The target was the antibiotic biosynthesis monooxygenase of Gemmatimonas sp.

Target sequence: MSQSATTTPTTTPCLEIAVSDVHTSALDEFPAQQVAVHDALRAVPGFIASERLQGLSTPTLFADYITWASRESAEAAAAQMAVMPVAAGFMASIRTMRTFAHLPVQPSTSGEGGL

Starting nanobody, numbered sequentially along the chain: QVQLVESGGGLVQAGGSLRLSCAASGNIDNILAAGWYRQTPGSQRELVATIRNKDGSFAGNTNYVDSVKGRFTISGDNAKNTVYLQMSSLKPEDTAVYYCNLFRYDDAIDQYYLYWGQGTQVTVSS

Here is the predicted structure of the unmutated complex.
Amino acid sequence: MSQSATTTPTTTPCLEIAVSDVHTSALDEFPAQQVAVHDALRAVPGFIASERLQGLSTPTLFADYITWASRESAEAAAAQMAVMPVAAGFMASIRTMRTFAHLPVQPSTSGEGGL
Amino acid sequence: QVQLVESGGGLVQAGGSLRLSCAASGNIDNILAAGWYRQTPGSQRELVATIRNKDGSFAGNTNYVDSVKGRFTISGDNAKNTVYLQMSSLKPEDTAVYYCNLFRYDDAIDQYYLYWGQGTQVTVSS
């Protein structure tokens, strides 16, 4: 019988990976819109860290890597971000989301001391 | 996989009203949120209104840009897979192309999607 989820549960970090095509008309504004969203996310429960990325050969390609304390916190944040006023410009600038997924970190297969 | 079709735009005099509709078709399970945005030539697309979908109901969390508060209302009808923007007390500065979007989660493949409609023109004459 597996351990109950109600005993001191181990929180598994969850990586949020979003890869987006941005409207060409929004290219000048989008980096600042990205910064504003990432800054607002710092106050959201479960936020750990984030990275902003841009394509080398495809200037309309952008990515957001965000580390969350748990899948639950990542999912709650994603639903809230879609309606946050600070994210309005960011959302308006995205033409398509190529990928947006939450990927819990896999369990370690060897000693945990290396973190 | 999801198609959005806006309708209800047109020419209206200042002070008038319009109701925009955004009908969704395709794989529309697990809608998280919907929104209306607008754009004029030479400008970025801007937020007009958003609404959160919770447990199959467009019930509750709405946001509006300040310039439309008290004049515009976003709502949804899950049975018809349609999001609405009721616009009243229209002003010439409301003239724009209006776009709807949907934010959806597909739990079968663990993926979020953002979909845009093609837009509907609203023109408010003085």

All structures and binding outcomes here came from computational prediction, and none was measured.

In the first round, the nanobody mutation T50L was predicted to bind worse than the starting design. Thr50, in CDR2, had only grazed the target's Ala82 and Val83, and the leucine variant could not be placed reliably. A larger side chain may have been hard to accommodate there. The starting design remained the current lead.

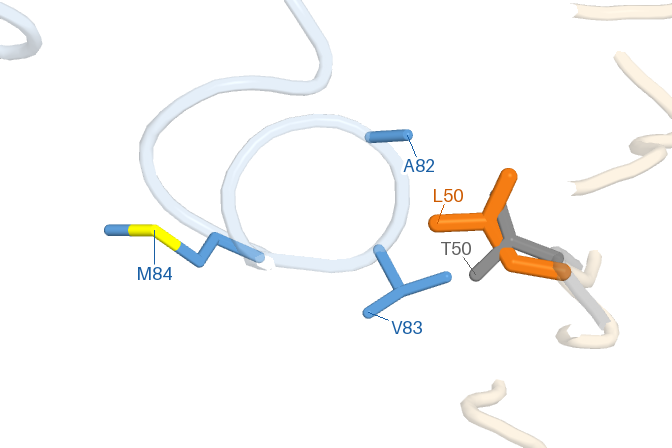
T50L beside target Ala82, Val83 and Met84, with the old side chain in gray, the new one in orange and target residues in blue. Dashes in these pictures mark polar contacts in a single prediction; a bond that most other predictions lack is treated as absent in the text.

Combining T50Y with F103I gave a large predicted loss. Phe103, in CDR3, had rested against target Ala82, Met97 and Phe100, a nonpolar patch suited to an aromatic ring. The variant's binding position was uncertain, and the effect of removing that ring could not be separated from that of enlarging residue 50.

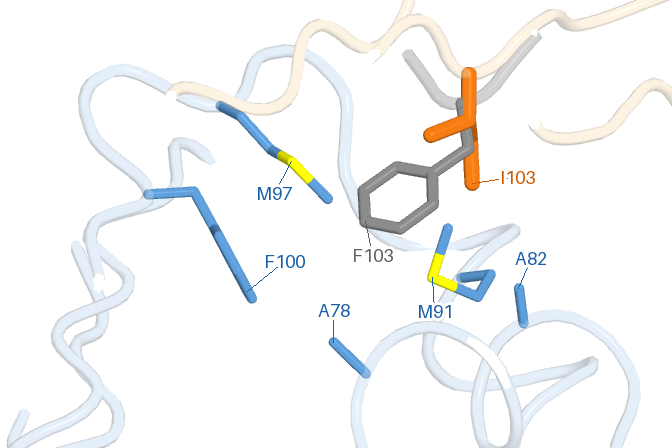
F103I among target Ala78, Ala82, Met91, Met97 and Phe100.

T50S together with L114K came out far behind in the prediction. Serine removed a methyl group near target Ala82 and Val83, while lysine put a charge where CDR3 Leu114 had lain against target Ile94 and Met97. A charge would plausibly be costly on that hydrophobic surface, but no dependable complex emerged and neither mutation was tested alone.

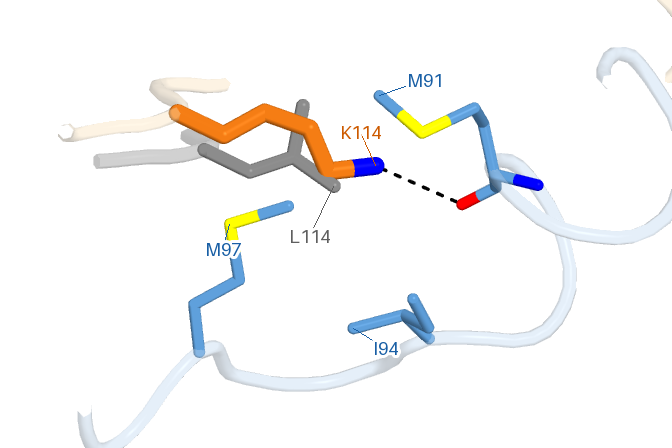
L114K next to target Met91, Ile94 and Met97.

F103Y was predicted to be neutral and was not kept. Tyrosine retained the contact with target Met97 and exchanged packing against Ala82 and Phe100 for a hydrogen bond to the backbone of Ala78. Nanobody Thr50 also gained a hydrogen bond to the target backbone at Ala82. The new polar contacts may have offset the lost packing.

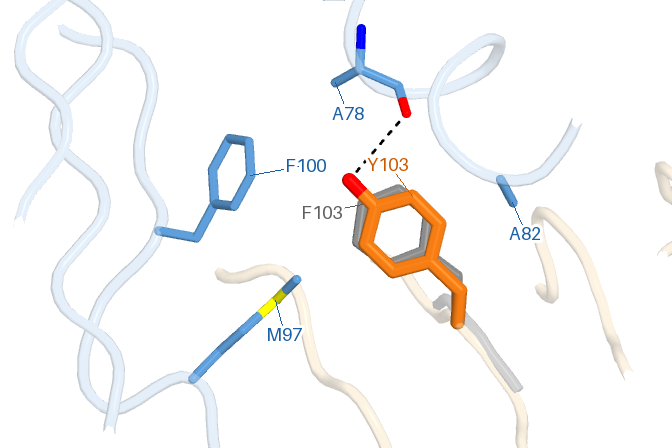
F103Y with target Ala78, Ala82, Met97 and Phe100.

The CDR3 pair Q111K and Y112K was predicted to be strongly deleterious. Gln111 had touched target Thr99 and hydrogen-bonded to the backbone of Phe100. Tyr112 had packed against target Ala78, Phe100 and His102, with a main-chain hydrogen bond to Phe100 and a hydrogen bond to His102. Adjacent lysines probably suited this target strand poorly, although the model did not settle on an arrangement for them.

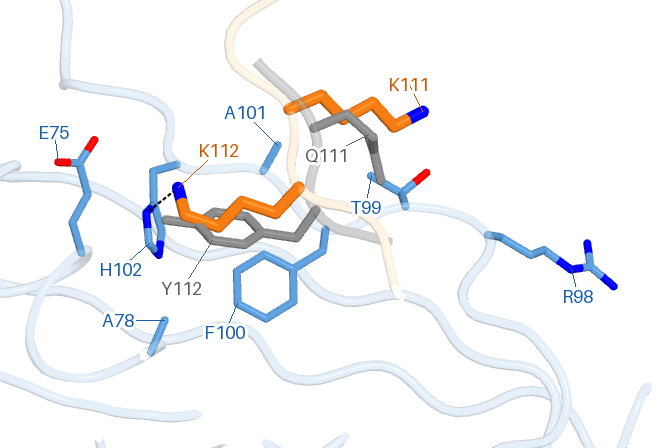
Q111K and Y112K along target residues Arg98 to His102, with Glu75 and Ala78 nearby.

R52I, in CDR2, left predicted binding essentially unchanged. Arg52 had skimmed target Ala79, Gln80 and Val83, whereas isoleucine sat against Val83. This hydrophobic pairing brought no evident net advantage, and the mutation was not carried forward.

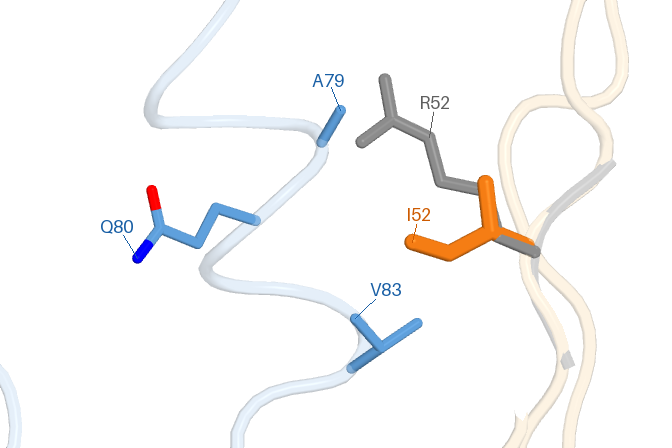
R52I near target Ala79, Gln80 and Val83.

With Y113K and L114P, the nanobody was predicted to bind far worse. Tyr113 had made only glancing contact with target Met97, while Leu114 had packed against both Ile94 and Met97. Proline restricts the backbone and could have distorted the end of CDR3, but the complex was poorly defined and the lysine may also have contributed.

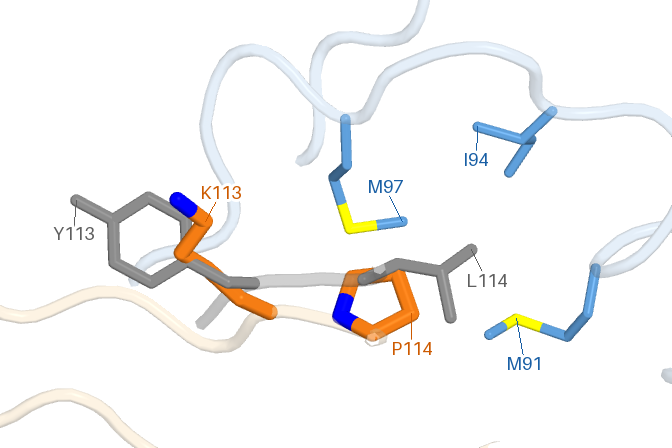
Y113K and L114P beside target Met91, Ile94 and Met97.

L114D alone produced a large predicted loss. No reliable binding geometry was found once aspartate replaced the leucine facing target Ile94 and Met97. A short, charged side chain is costly to strip of water, and these nonpolar neighbours probably offered nothing in return.

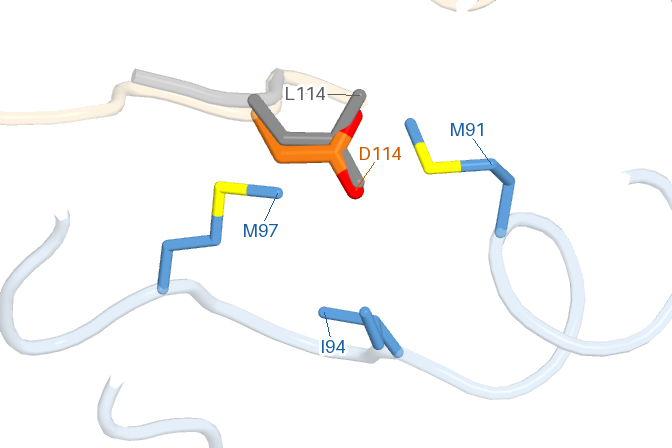
L114D, with the variant superimposed on the earlier design's pose, near target Met91, Ile94 and Met97.

F103M came out far behind the current lead in the prediction. Methionine is hydrophobic, yet the variant could not be positioned with confidence. This suggested that the patch formed by target Ala82, Met97 and Phe100 favored a flat, rigid ring over a flexible chain.

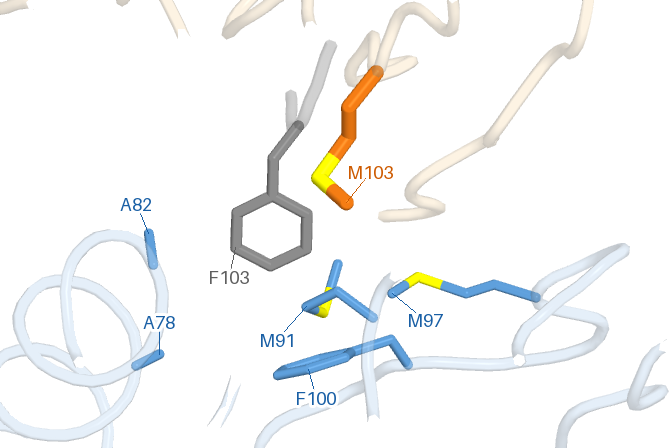
F103M surrounded by target Ala78, Ala82, Met91, Met97 and Phe100.

At the same position, F103K was predicted to be strongly deleterious. Lysine removed the ring and brought a charge to the same nonpolar patch. Either could have been responsible, and the modelled complex was too uncertain to show what replaced the old contacts.

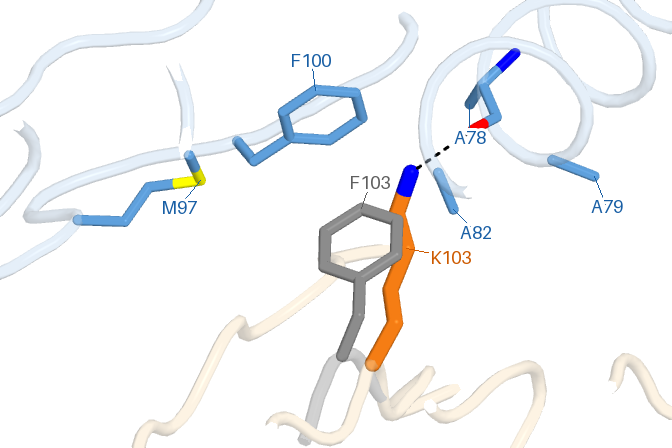
F103K with target Ala78, Ala79, Ala82, Met97 and Phe100.

Y112D led to a predicted loss. Aspartate lacks the broad surface that tyrosine had laid against target Ala78, Phe100 and His102, so reduced packing was a likely cause, although the variant's own contacts could not be established. The starting design was still the current lead.

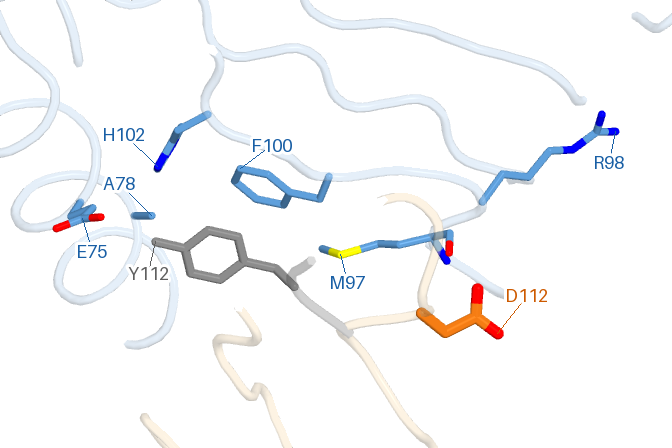
Y112D, with the variant overlaid on the earlier design's pose, near target Glu75, Ala78, Phe100 and His102.

I109L, in CDR3, was predicted to bind better and became the current lead. Neither isoleucine nor leucine made a persistent contact with the target, so the contacts did not explain the gain.

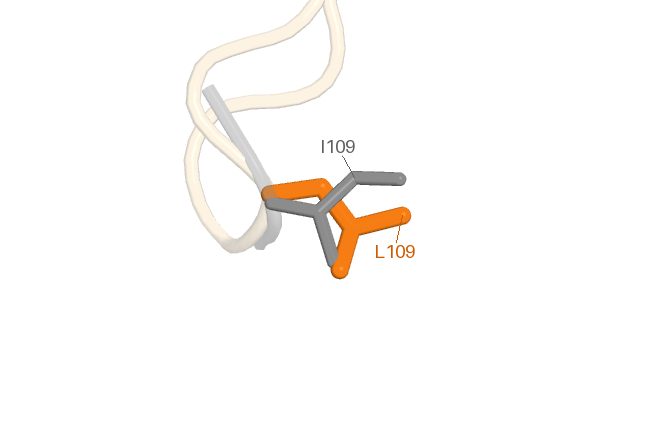
I109L in the nanobody, with no target residue close enough to be drawn.

On that background, R52Q with Y105K came out ahead in the prediction, and both were carried forward. Gln52, like the arginine before it, only brushed target Ala79 and Val83. In CDR3, Tyr105 had scarcely reached target Arg71, whereas Lys105 formed a salt bridge with target Glu75, despite lying near the like charge of Arg71. Nanobody Asp110 also regained the salt bridge to Arg71 seen in the starting design. Better charge pairing with this target helix was a plausible explanation, but neither mutation could be credited separately.

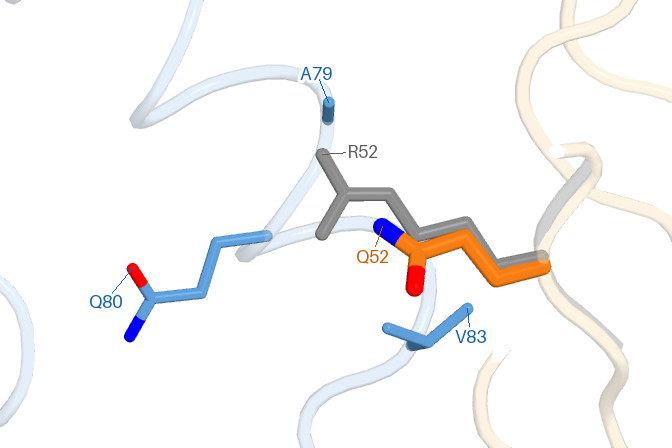
R52Q beside target Ala79, Gln80 and Val83.

Y112D was then tried on the current lead and gave a large predicted loss. Aspartate kept the main-chain hydrogen bond and packing with target Phe100, but lost the contacts with Ala78 and His102. Nanobody Phe103 also came away from target Ala82, while nanobody Asn63 gained contact with target Val83. Backbone pairing thus appeared insufficient without the tyrosine side chain.

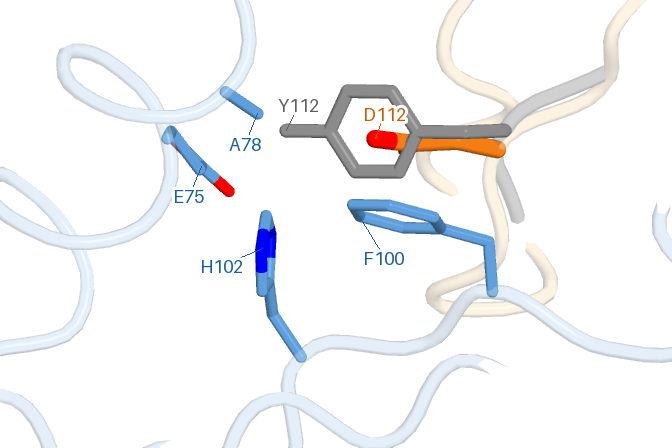
Y112D facing target Glu75, Ala78, Phe100 and His102.

The F103A variant was predicted to bind far worse. Alanine held none of the ring's contacts with target Ala82, Met97 and Phe100, probably leaving that patch unfilled. Nanobody Asn63 lost its hydrogen bond to the target backbone at Val83, and one gained between nanobody Gln111 and the backbone of target Phe100 did not compensate.

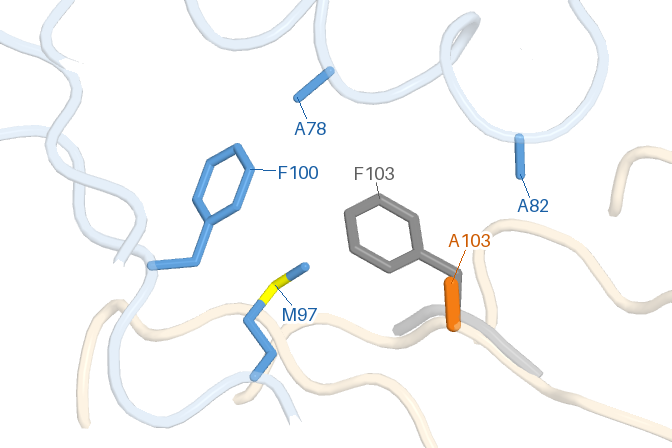
F103A opposite target Ala78, Ala82, Met97 and Phe100.

L114S was predicted to be deleterious. In the current lead, Leu114 contacted target Met91, Ile94 and Met97, of which serine reached only Met97. Nanobody Trp116 lost its hydrogen bond to the target backbone at Ile94, although nanobody Gln111 gained one at Phe100. A small polar residue apparently covered too little of this hydrophobic surface.

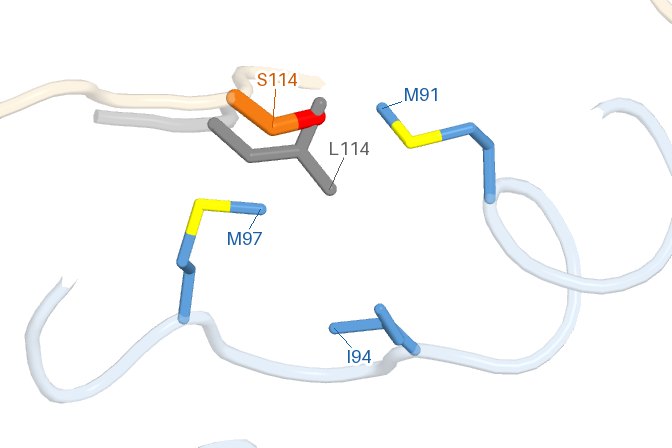
L114S near target Met91, Ile94 and Met97.

L114W yielded a predicted gain and was added to the current lead. Tryptophan kept the contacts with target Met91, Ile94 and Met97, extended to Phe90 and Phe100, and hydrogen-bonded to the backbone of Met91. The large indole, with its hydrogen-bond donor, probably filled the site more completely than leucine.

The nanobody's framework contacts shifted as well. Tyr37 left target Ala92 for Ala88 and Met91 and gained a hydrogen bond to the backbone of Ala82. Leu47 lost contact with target Ala88, and Asn63 lost its hydrogen bond to target Val83.

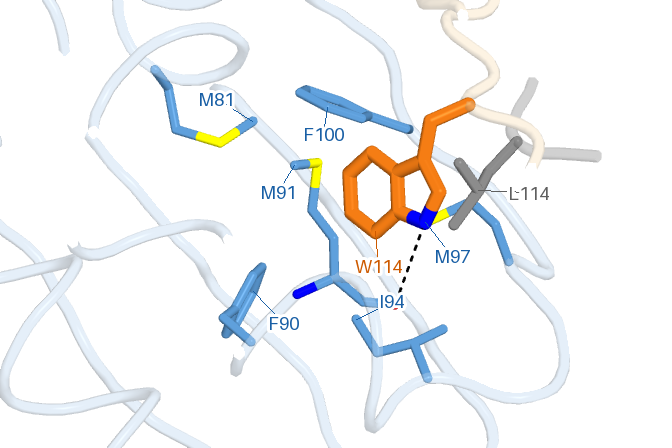
L114W among target Met81, Phe90, Met91, Ile94, Met97 and Phe100.

T50H fell far behind in the prediction and was not kept. Histidine packed against target Val83, as threonine did in the current lead, but nanobody Tyr37 lost its hydrogen bond to target Ala82 and its contact with Met91. Nanobody Leu47 moved from target Pro85 to Ala88, and nanobody Asp110 approached the like charge of target Glu75. The bulkier residue may have displaced the surrounding interface.

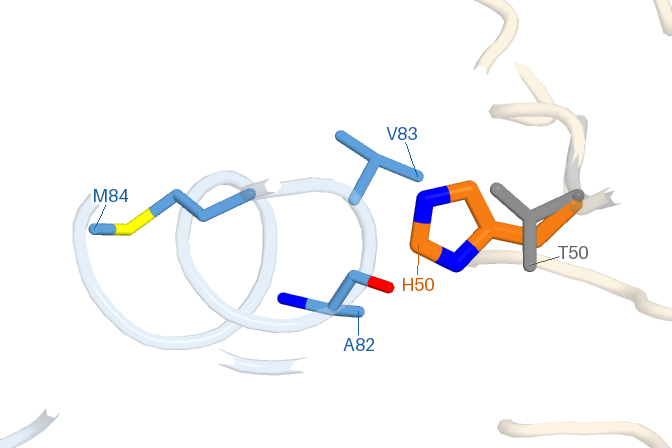
T50H, with the old nanobody superimposed on the new pose, beside target Ala82, Val83 and Met84.

The best design overall carried R52Q, Y105K, I109L and L114W. It was predicted to bind far better than the starting nanobody, and its interface was modelled with confidence.

Final sequence: QVQLVESGGGLVQAGGSLRLSCAASGNIDNILAAGWYRQTPGSQRELVATIQNKDGSFAGNTNYVDSVKGRFTISGDNAKNTVYLQMSSLKPEDTAVYYCNLFRKDDALDQYYWYWGQGTQVTVSS

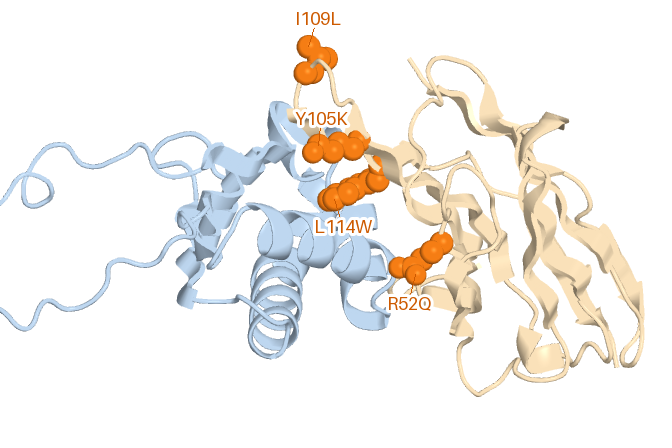
The whole final complex, with the target in pale blue, the nanobody in pale orange and the side chains that differ from the start as orange spheres.

For this target, the predictions favored aromatic CDR3 residues on a largely hydrophobic surface. Nanobody position 103 did best with phenylalanine or tyrosine near target Ala78, Ala82 and Phe100. Position 112 favored tyrosine, which combined packing against target Ala78, Phe100 and His102 with backbone pairing to the strand, alongside nanobody Gln111. Position 114 favored a large hydrophobic residue, with tryptophan ahead of leucine, against target Phe90, Met91, Ile94 and Met97. Framework Tyr37 and Trp116 added packing and hydrogen bonds to the target backbone, though neither was varied. Lysine at 105, facing target Glu75, was favored together with glutamine at 52, and leucine at 109 was favored for reasons the contacts did not reveal.

The predictions disfavored methionine, lysine or alanine at 103, aspartate at 112, aspartate or serine at 114, and the bulkier leucine or histidine in place of Thr50. Double mutations that placed lysines at 111 and 112, or lysine or proline at 114, were also predicted to be strongly deleterious.